# Nanobody variants against a bacterial nucleotidyltransferase

The nanobody covered a patch of a bacterial nucleotidyltransferase made up of several helices, a pair of strands and their adjoining loops. The structures and binding effects described here were computed, not measured.

Target sequence: MNAFDPLQILQVLDKHKVRFVVIGGIAGRLWGSTTVTNDLDICYARDRQNLEALATALRELKVKLRGADRDLQFIADARTLKMGDCFTFTTIAGNLECLGTPVGSGGYEALARTATRMDVGGVTILVASIEDLIQMKRAAGRPKDLIEVEVLAAVREELEGR

Starting nanobody: QVQLVESGGGVVQPGRSLRLSCAASGFTIINADMGWYRQAPGKQRELVAYILAVLNLARYADSVKGRFTISRDNSKNTMYLQMNSLKPEDTAVYYCARFFPVLRGGSYWGQGTQVTVSS

Predicted complex (target, then binder):
């Protein structure tokens, strides 16, 4: 059963001390977007220590590459994570996308510099700034991403009026 | 036009229960983060409980933890606050609001509903 429980994913990542920034639709929702989203997207730090931590968390989450053959096993280790940049997984708690360098971003260090810390369910997370979210959505450029740019821009305007 | 309307307040004796309602219009409550606040006489408005919709996570102020429960009914576009084991210290005007979790702020405040707990 792969019901979407992003909090469970975040808790496993935090348990293993993974350094990541929450991006994508969940980050948008935490800023105030009401756009429906069905996966968790993160940008992870690419240093060896973090890749080892991430690999351990991914093994606990029992990840599989989304869209791969049912019999294909993903080997969650630091080498595999270092050689790729975008991994789209199913997990025991739903869909997870892990990005080393999201399009339109400067990667983990840049996103983390402007991110906001937030406590959720006993976990402290970094949430990408609304400006970085907009920039990443513009760079992705799919019709749904450009629609979300308008939604996020409206949220930003409302927050600035506070 | 976004609007929130609170109801369900009243005067009750200590130890009793009340359920507050927050009817929303102009947006779909299931996709929005929502909060309950209260303001006692002479005090600042304080956050009592909130729900993060996308995380399905409810959080509570220490003073109400274990006694209050936040919930939603999507078919009625309504949020609730079940308040059990009420104490005189819970006396306040209760407000619901659209909650913005990163800034921990609220917007689209309703008119409030009075809860008075006294013997």
């Amino acid at each position: 059963m792969n019901a979407f429980d992003p909090l469970q994913i975040l808790q496993v990542l935090d348990k293993h001390k993974v350094r990541f920034v929450v991006i994508g639709g969940i980050a948008g929702r935490l800023w105030g977007s009401t756009t429906v989203t069905n996966d968790l997207d993160i940008c992870y730090a690419r240093d060896r220590q973090n890749l080892e931590a991430l690999a351990t968390a991914l093994r606990e989450l029992k990840v599989k590459l989304r869209g791969a053959d049912r019999d294909l096993q993903f080997i969650a280790d630091a080498r595999t994570l270092k050689m790729g940049d975008c991994f789209t997984f199913t997990t025991i708690a739903g869909n997870l996308e892990c990005l080393g360098t999201p399009v339109g971003s400067g990667g983990y260090e840049a996103l983390a510099r402007t991110a906001t810390r937030m406590d959720v369910g006993g976990v402290t997370i970094l949430v990408a700034s609304i400006e970085d979210l907009i920039q990443m959505k513009r760079a992705a450029g799919r019709p749904k991403d450009l629609i979300e740019v308008e939604v996020l821009a409206a949220v930003r305007e409302e927050l600035e009026g506070r | 036009q976004v609007q929130l309307v609170e109801s369900g307040g009243g005067v009750v004796q200590p130890g009793r229960s009340l359920r507050l309602s927050c009817a929303a219009s102009g947006f779909t409550i299931i996709n929005a983060d929502m909060g309950w606040y209260r303001q006692a006489p002479g005090k600042q408005r304080e956050l009592v409980a909130y729900i993060l919709a996308v995380l399905n996570l409810a959080r509570y102020a220490d003073s109400v933890k274990g006694r209050f429960t936040i919930s939603r009914d999507n078919s009625k576009n309504t949020m609730y606050l079940q308040m059990n084991s009420l104490k005189p210290e819970d006396t306040a005007v209760y407000y619901c609001a659209r909650f913005f979790p990163v800034l921990r702020g609220g917007s689209y405040w309703g008119q409030g509903t009075q809860v008075t707990v006294s013997s």

Numbering is sequential along each chain and follows no antibody scheme. Each trial swapped binder residues in the reference, the best design up to that point, and was compared with it.

## Trial 1: V54D

Val54 in CDR2 lay against target Ile26 and Arg29. Swapping it for aspartate was predicted to diminish binding sharply. No reliable pose emerged, but burying a charge beside Ile26 probably cost more than Arg29 could repay.

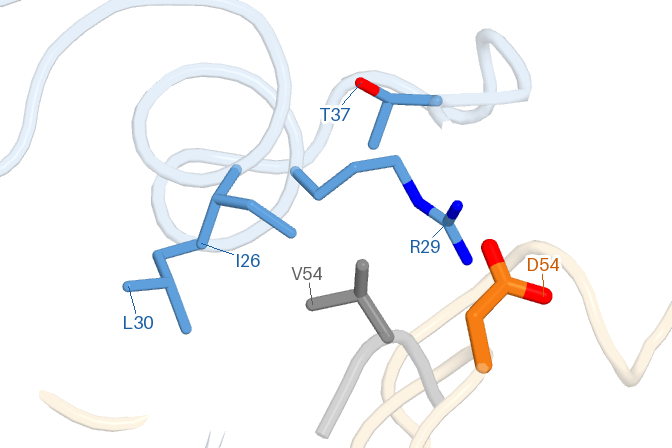
V54D overlaid on the reference pose, with the old side chain gray, the new one orange and target Ile26, Arg29, Leu30 and Thr37 blue. Dashes in these pictures mark polar contacts in a single prediction; the text goes by what most predictions agree on, which may be fewer bonds.

## Trial 2: A53V

Ala53 in CDR2 only grazed target Arg29. Valine was predicted to boost binding greatly, and this variant became the reference. Val53 still made little contact, but binder Leu55 now reached target Leu30, and binder Phe100 reached target Glu158. The branched side chain may have helped indirectly by settling the loop.

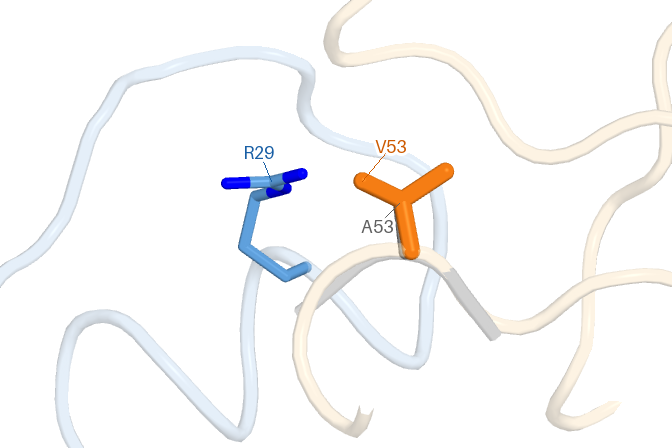
A53V beside target Arg29.

## Trial 3: N31D/R98Y

Asn31 in CDR1 touched target Thr34 and hydrogen-bonded through its backbone to target Arg29, while Arg98 in CDR3 bonded to the backbone of target Gly32. The predicted effect was strongly negative. The variant could not be placed reliably; tyrosine may have failed to reproduce arginine's bond, though either swap could be responsible.

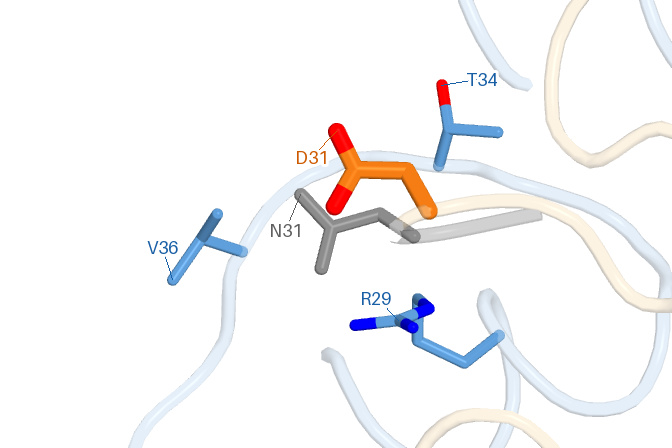
N31D overlaid on the reference pose, near target Arg29, Thr34 and Val36.

## Trial 4: L103N/Y108N

In CDR3, Leu103 rested on target Trp31 and Leu159, and Tyr108 brushed target Glu158. Two asparagines were predicted to destabilize the complex greatly. Asn103 scarcely reached Leu159, Asn108 had no lasting partner, and binder Val102 lost its packing and backbone bond with target Leu30. Removing leucine from a hydrophobic patch probably unsettled the loop.

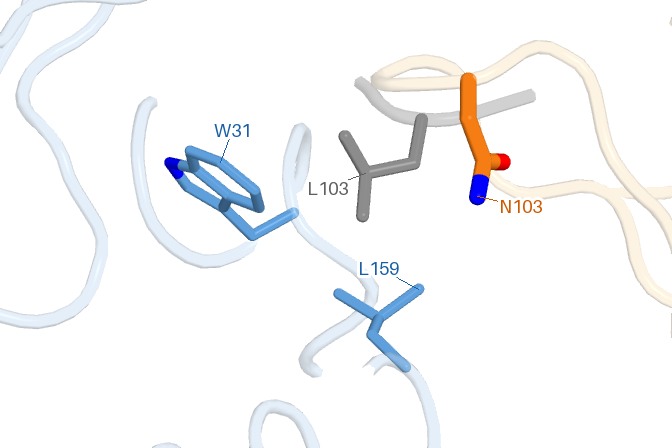
L103N beside target Trp31 and Leu159.

## Trial 5: L57S/G106Y

Leu57 in CDR2 covered target Val120 and Gly121, and the backbone of Gly106 in CDR3 bonded to target Arg162. The pair was predicted to be highly deleterious. Tyr106 kept the bond, but Ser57 only skimmed target Leu7, and CDR3 lost contact with target Val155 and Leu159. Lost hydrophobic cover and tyrosine's bulk may both have contributed.

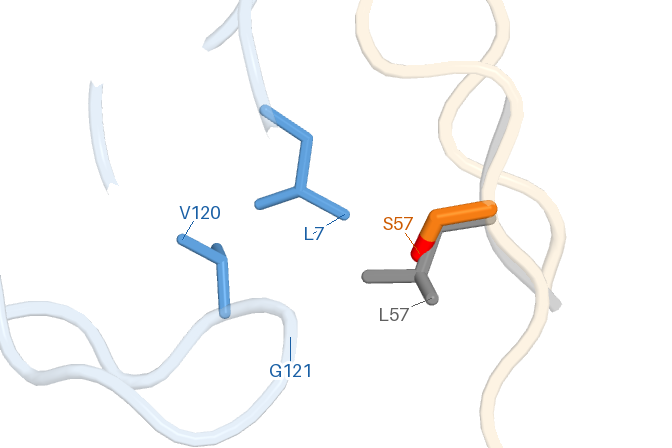
L57S near target Leu7, Val120 and Gly121.

## Trial 6: L55D/S107K

Leu55 in CDR2 nestled among target Pro6, Leu30 and Val120, while Ser107 in CDR3 hydrogen-bonded to target Glu158. These swaps were predicted to diminish binding severely. No dependable pose was found, plausibly because aspartate was poorly suited to leucine's nonpolar surroundings.

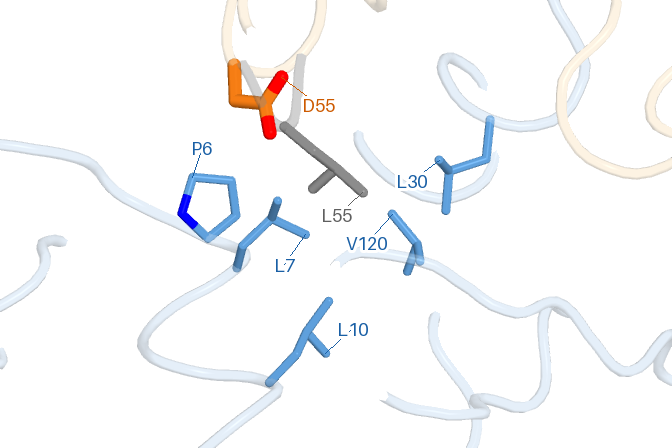
L55D among target Pro6, Leu7, Leu10, Leu30 and Val120.

## Trial 7: V54I/L55D

Binder Val54 touched target Ile26 and Arg29, and neighboring Leu55 touched target Pro6, Leu30 and Val120. Changing both had a large negative predicted effect and left the pose uncertain. Aspartate at 55, shared with the previous trial, was a likelier cause than the conservative isoleucine, although neither was tested alone.

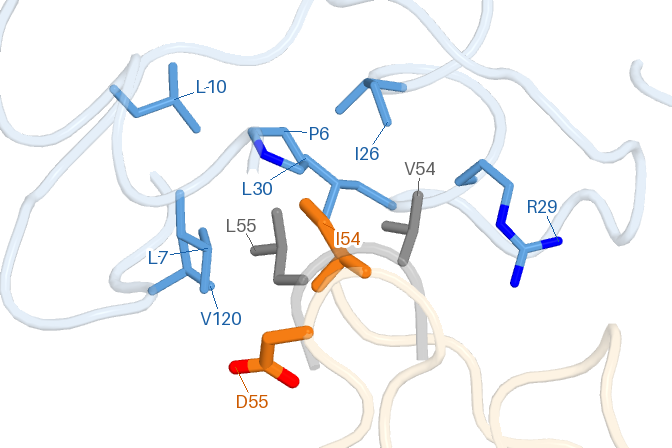
V54I/L55D near target Pro6, Ile26, Arg29, Leu30 and Val120.

## Trial 8: V102A/G106A

Val102 in CDR3 contacted target Leu30, Trp31 and Thr116, with a backbone-to-backbone bond to Leu30; binder Gly106 bonded to target Arg162. The alanines were predicted to be neutral and were not kept. Ala102 retained the backbone bond and Trp31, while Ala106 merely brushed Arg162. A new bond from binder Arg59 to the backbone of target Asp119 may have offset the losses.

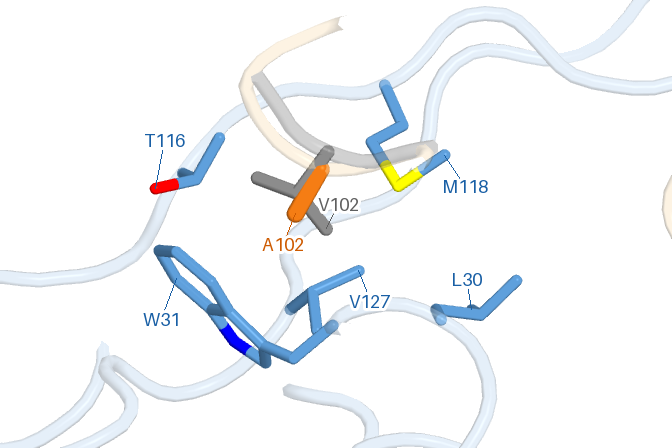
V102A near target Leu30, Trp31 and Thr116.

## Trial 9: F100K/G106W

Phe100 in CDR3 lay across target Gly32, Val155, Glu158 and Leu159, and binder Gly106 bonded to target Arg162. The swaps were predicted to destabilize the complex severely. No trustworthy pose resulted. Lysine probably replaced the ring's broad nonpolar face poorly, and tryptophan may have crowded the loop.

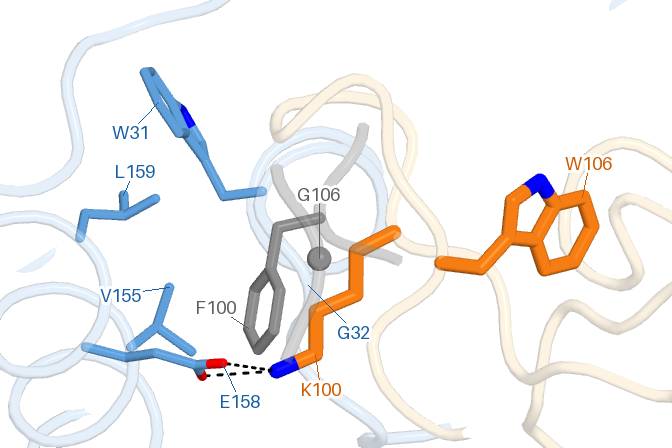
F100K/G106W near target Gly32, Val155, Glu158 and Leu159.

## Trial 10: L52I/G106A

Leu52 in CDR2 lightly touched target Met118 and Val120, while binder Gly106 bonded to target Arg162. The predicted effect was positive, and both swaps entered the reference. Ile52 added a glancing contact with target Leu30, but Ala106 lost the bond and binder Leu103 left target Leu159. These contacts did not explain the gain.

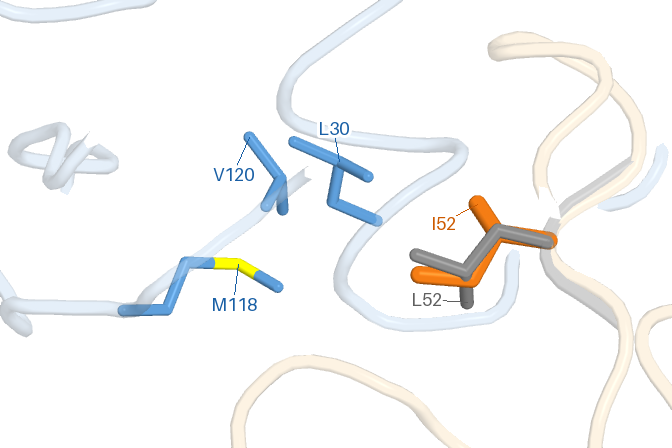
L52I beside target Leu30, Met118 and Val120.

## Trial 11: I52Q

Binder Ile52 skimmed target Leu30, Met118 and Val120. Glutamine was predicted to be strongly deleterious. It kept the same light contacts, while binder Val102 lost its contact with target Val127. A polar amide probably gave up water here without finding a hydrogen-bond partner.

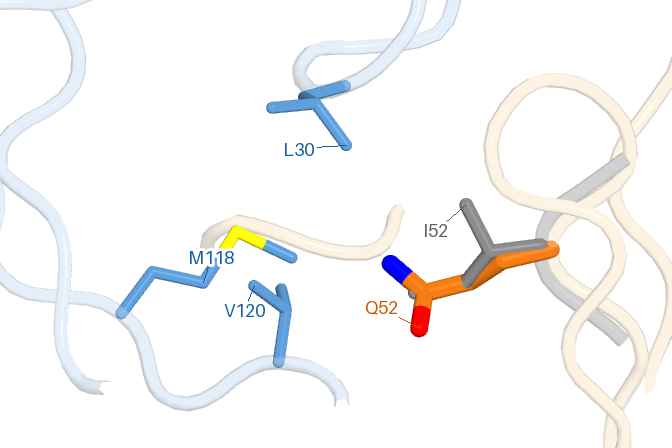
I52Q beside target Leu30, Met118 and Val120.

## Trial 12: Y108Q

Binder Tyr108 leaned on target Glu158 and hydrogen-bonded to it. The swap was predicted to be neutral, so the reference kept tyrosine. Gln108 made no persistent contact, suggesting that tyrosine's interaction had contributed little.

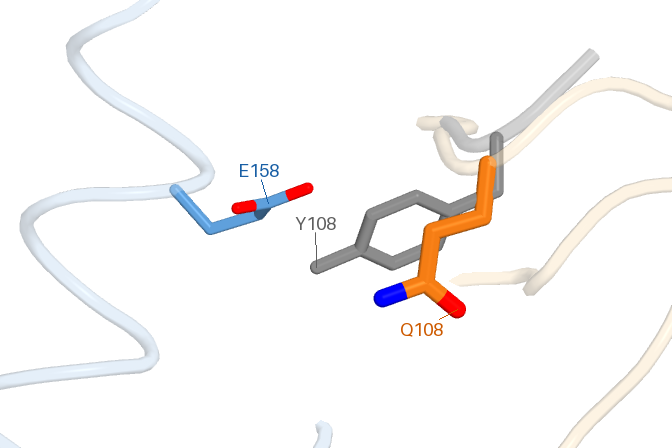
Y108Q beside target Glu158.

## Trial 13: T28S/G105V

Neither Thr28 in CDR1 nor Gly105 in CDR3 touched the target consistently. Together the swaps were predicted to stabilize the complex, and both were carried forward. Ser28 stayed out of contact, while Val105 settled against target Arg162 and the backbone of binder Ala106 bonded to it. Binder Asn31 traded its backbone bond to target Arg29 for side-chain bonds to Arg29 and the backbone of target Thr34. Valine's packing was a plausible contributor, though it was not isolated.

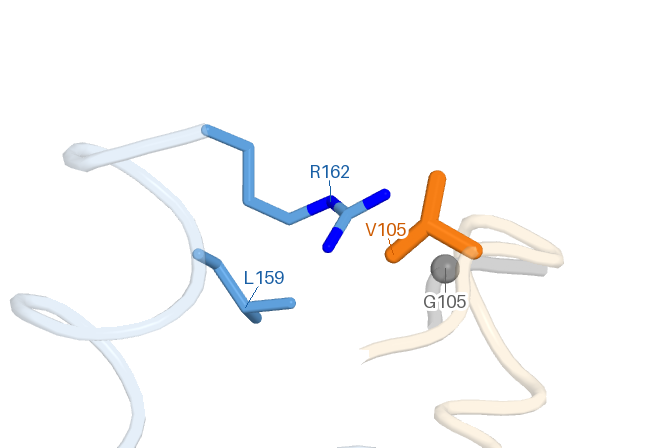
G105V near target Leu159 and Arg162.

## Trial 14: F100L/P101V

In CDR3, Phe100 contacted target Gly32, Glu158 and Leu159, and Pro101 sat on target Leu30 and Met118. Replacing both was predicted to diminish binding greatly. Leu100 touched target Trp31 and Leu159, and Val101 kept proline's partners, but binder Arg98 and Val102 lost their bonds to the target backbone. The two rings may have held the loop in position for those bonds.

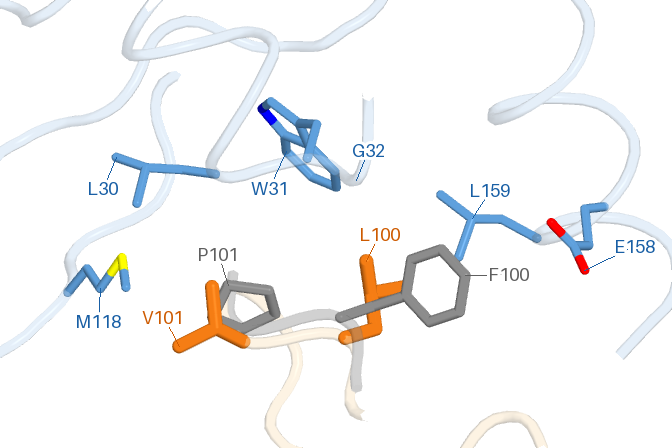
F100L/P101V near target Leu30, Trp31, Gly32, Met118, Glu158 and Leu159.

## Trial 15: R98L/P101L

Binder Arg98 bonded to the backbone of target Gly32, and binder Pro101 rested on target Leu30 and Met118. Two leucines were predicted to be highly deleterious, and no convincing pose emerged. Leucine's side chain offers neither a hydrogen-bond donor nor proline's rigidity, and either loss may have mattered.

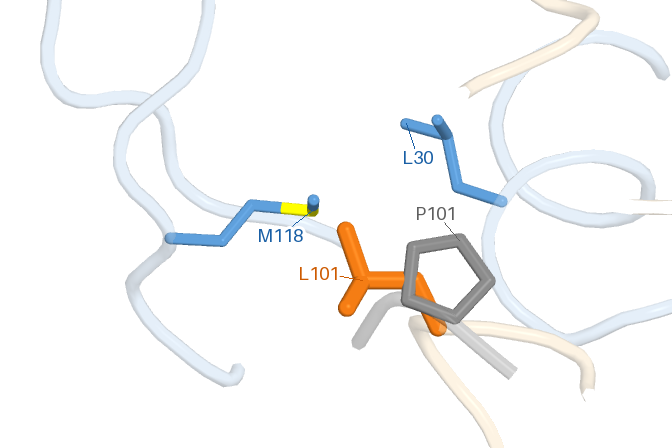
P101L overlaid on the reference pose, beside target Leu30 and Met118.

## Trial 16: V102K/Y108R

Binder Val102 touched target Leu30, Trp31 and Thr116, while binder Tyr108 engaged target Glu158. The predicted effect was negative. Yet Lys102 kept the backbone bond to Leu30 and added bonds to target Thr116 and the backbone of target Arg117, and Arg108 formed a salt bridge with Glu158. The cost of partly burying lysine's charge may have outweighed these gains.

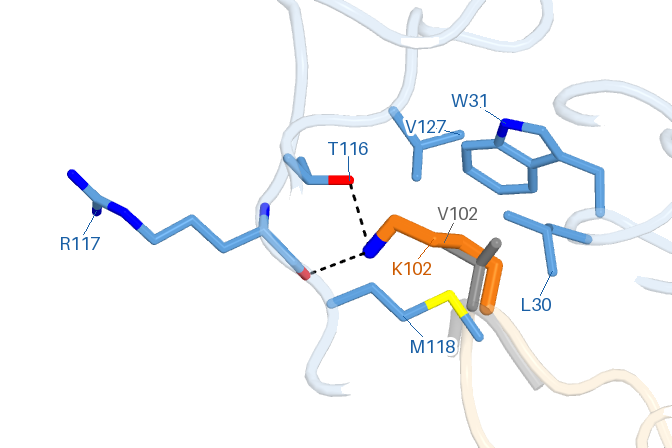
V102K among target Leu30, Trp31, Thr116, Arg117, Met118 and Val127.

## Trial 17: N31W/L55I

Binder Asn31 hydrogen-bonded to target Arg29 and Thr34, and binder Leu55 touched target Pro6, Leu30 and Val120. The pair was predicted to destabilize the complex. Trp31 reached target Val36 but had only a backbone bond to Arg29, and Ile55 lost Leu30. Tryptophan's added surface apparently did not make up for the missing bonds and packing.

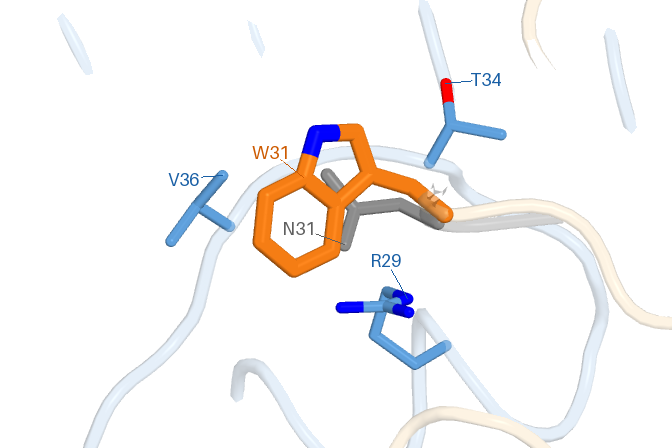
N31W near target Arg29, Thr34 and Val36.

## Trial 18: D33T

Asp33 in CDR1 made only faint contact with target Arg29. Threonine was predicted to diminish binding sharply. Thr33 had no steady partner, and binder Asn31 now bonded to Arg29 through its backbone instead of its side chain. Aspartate's negative charge may have attracted and oriented the arginine without close packing.

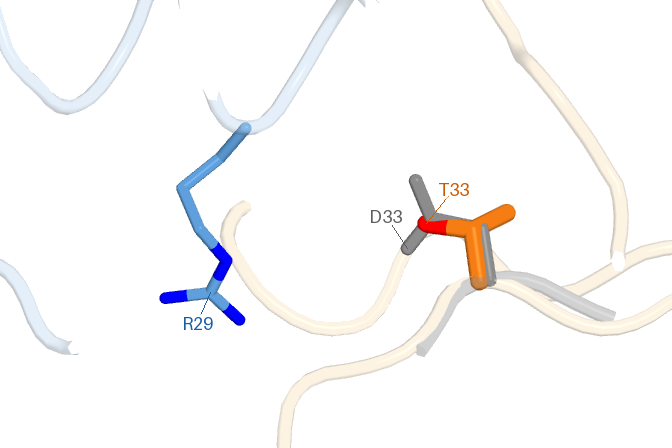
D33T beside target Arg29.

## The design with T28S/L52I/A53V/G105V/A106 from G106A

The variant from trial 13 ranked highest and was predicted to bind far better than the start.

Its sequence: QVQLVESGGGVVQPGRSLRLSCAASGFSIINADMGWYRQAPGKQRELVAYIIVVLNLARYADSVKGRFTISRDNSKNTMYLQMNSLKPEDTAVYYCARFFPVLRVASYWGQGTQVTVSS

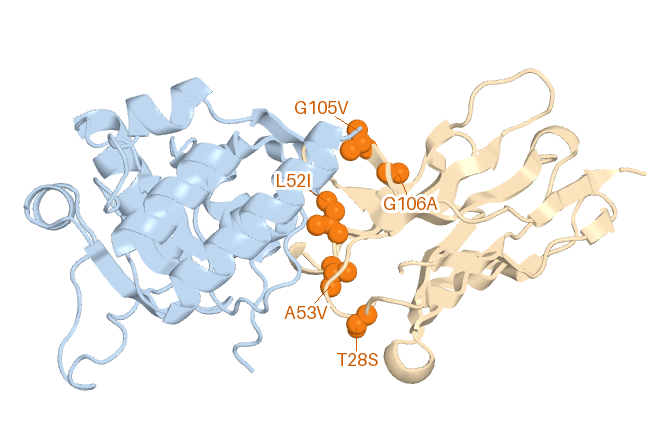
The final complex, with the target pale blue, the binder pale orange and side chains differing from the start as orange spheres.

## What the predictions favored

The predictions favored hydrophobic CDR2 residues, with Ile52, Val54, Leu55 and Leu57 facing the patch formed by target Pro6, Ile26, Leu30 and Val120, and Val53 alongside. In CDR3, they favored aromatic Phe100, rigid Pro101 and nonpolar Leu103 over target Leu30, Trp31, Met118 and Leu159, with a small nonpolar residue at 102 and valine at 105 against target Arg162. Many of these preferences rested on paired swaps.

The favored polar contacts joined binder Asn31 and Asp33 to target Arg29, binder Arg98 to the backbone of target Gly32, and the backbones of binder Val102 and target Leu30. Binder position 108 tolerated glutamine. The changes to avoid were aspartate at binder positions 54 or 55, polar residues at 52, 57 or 103, lysine at 100 or 102, loss of the acid at 33 and, possibly, bulky aromatics at 106.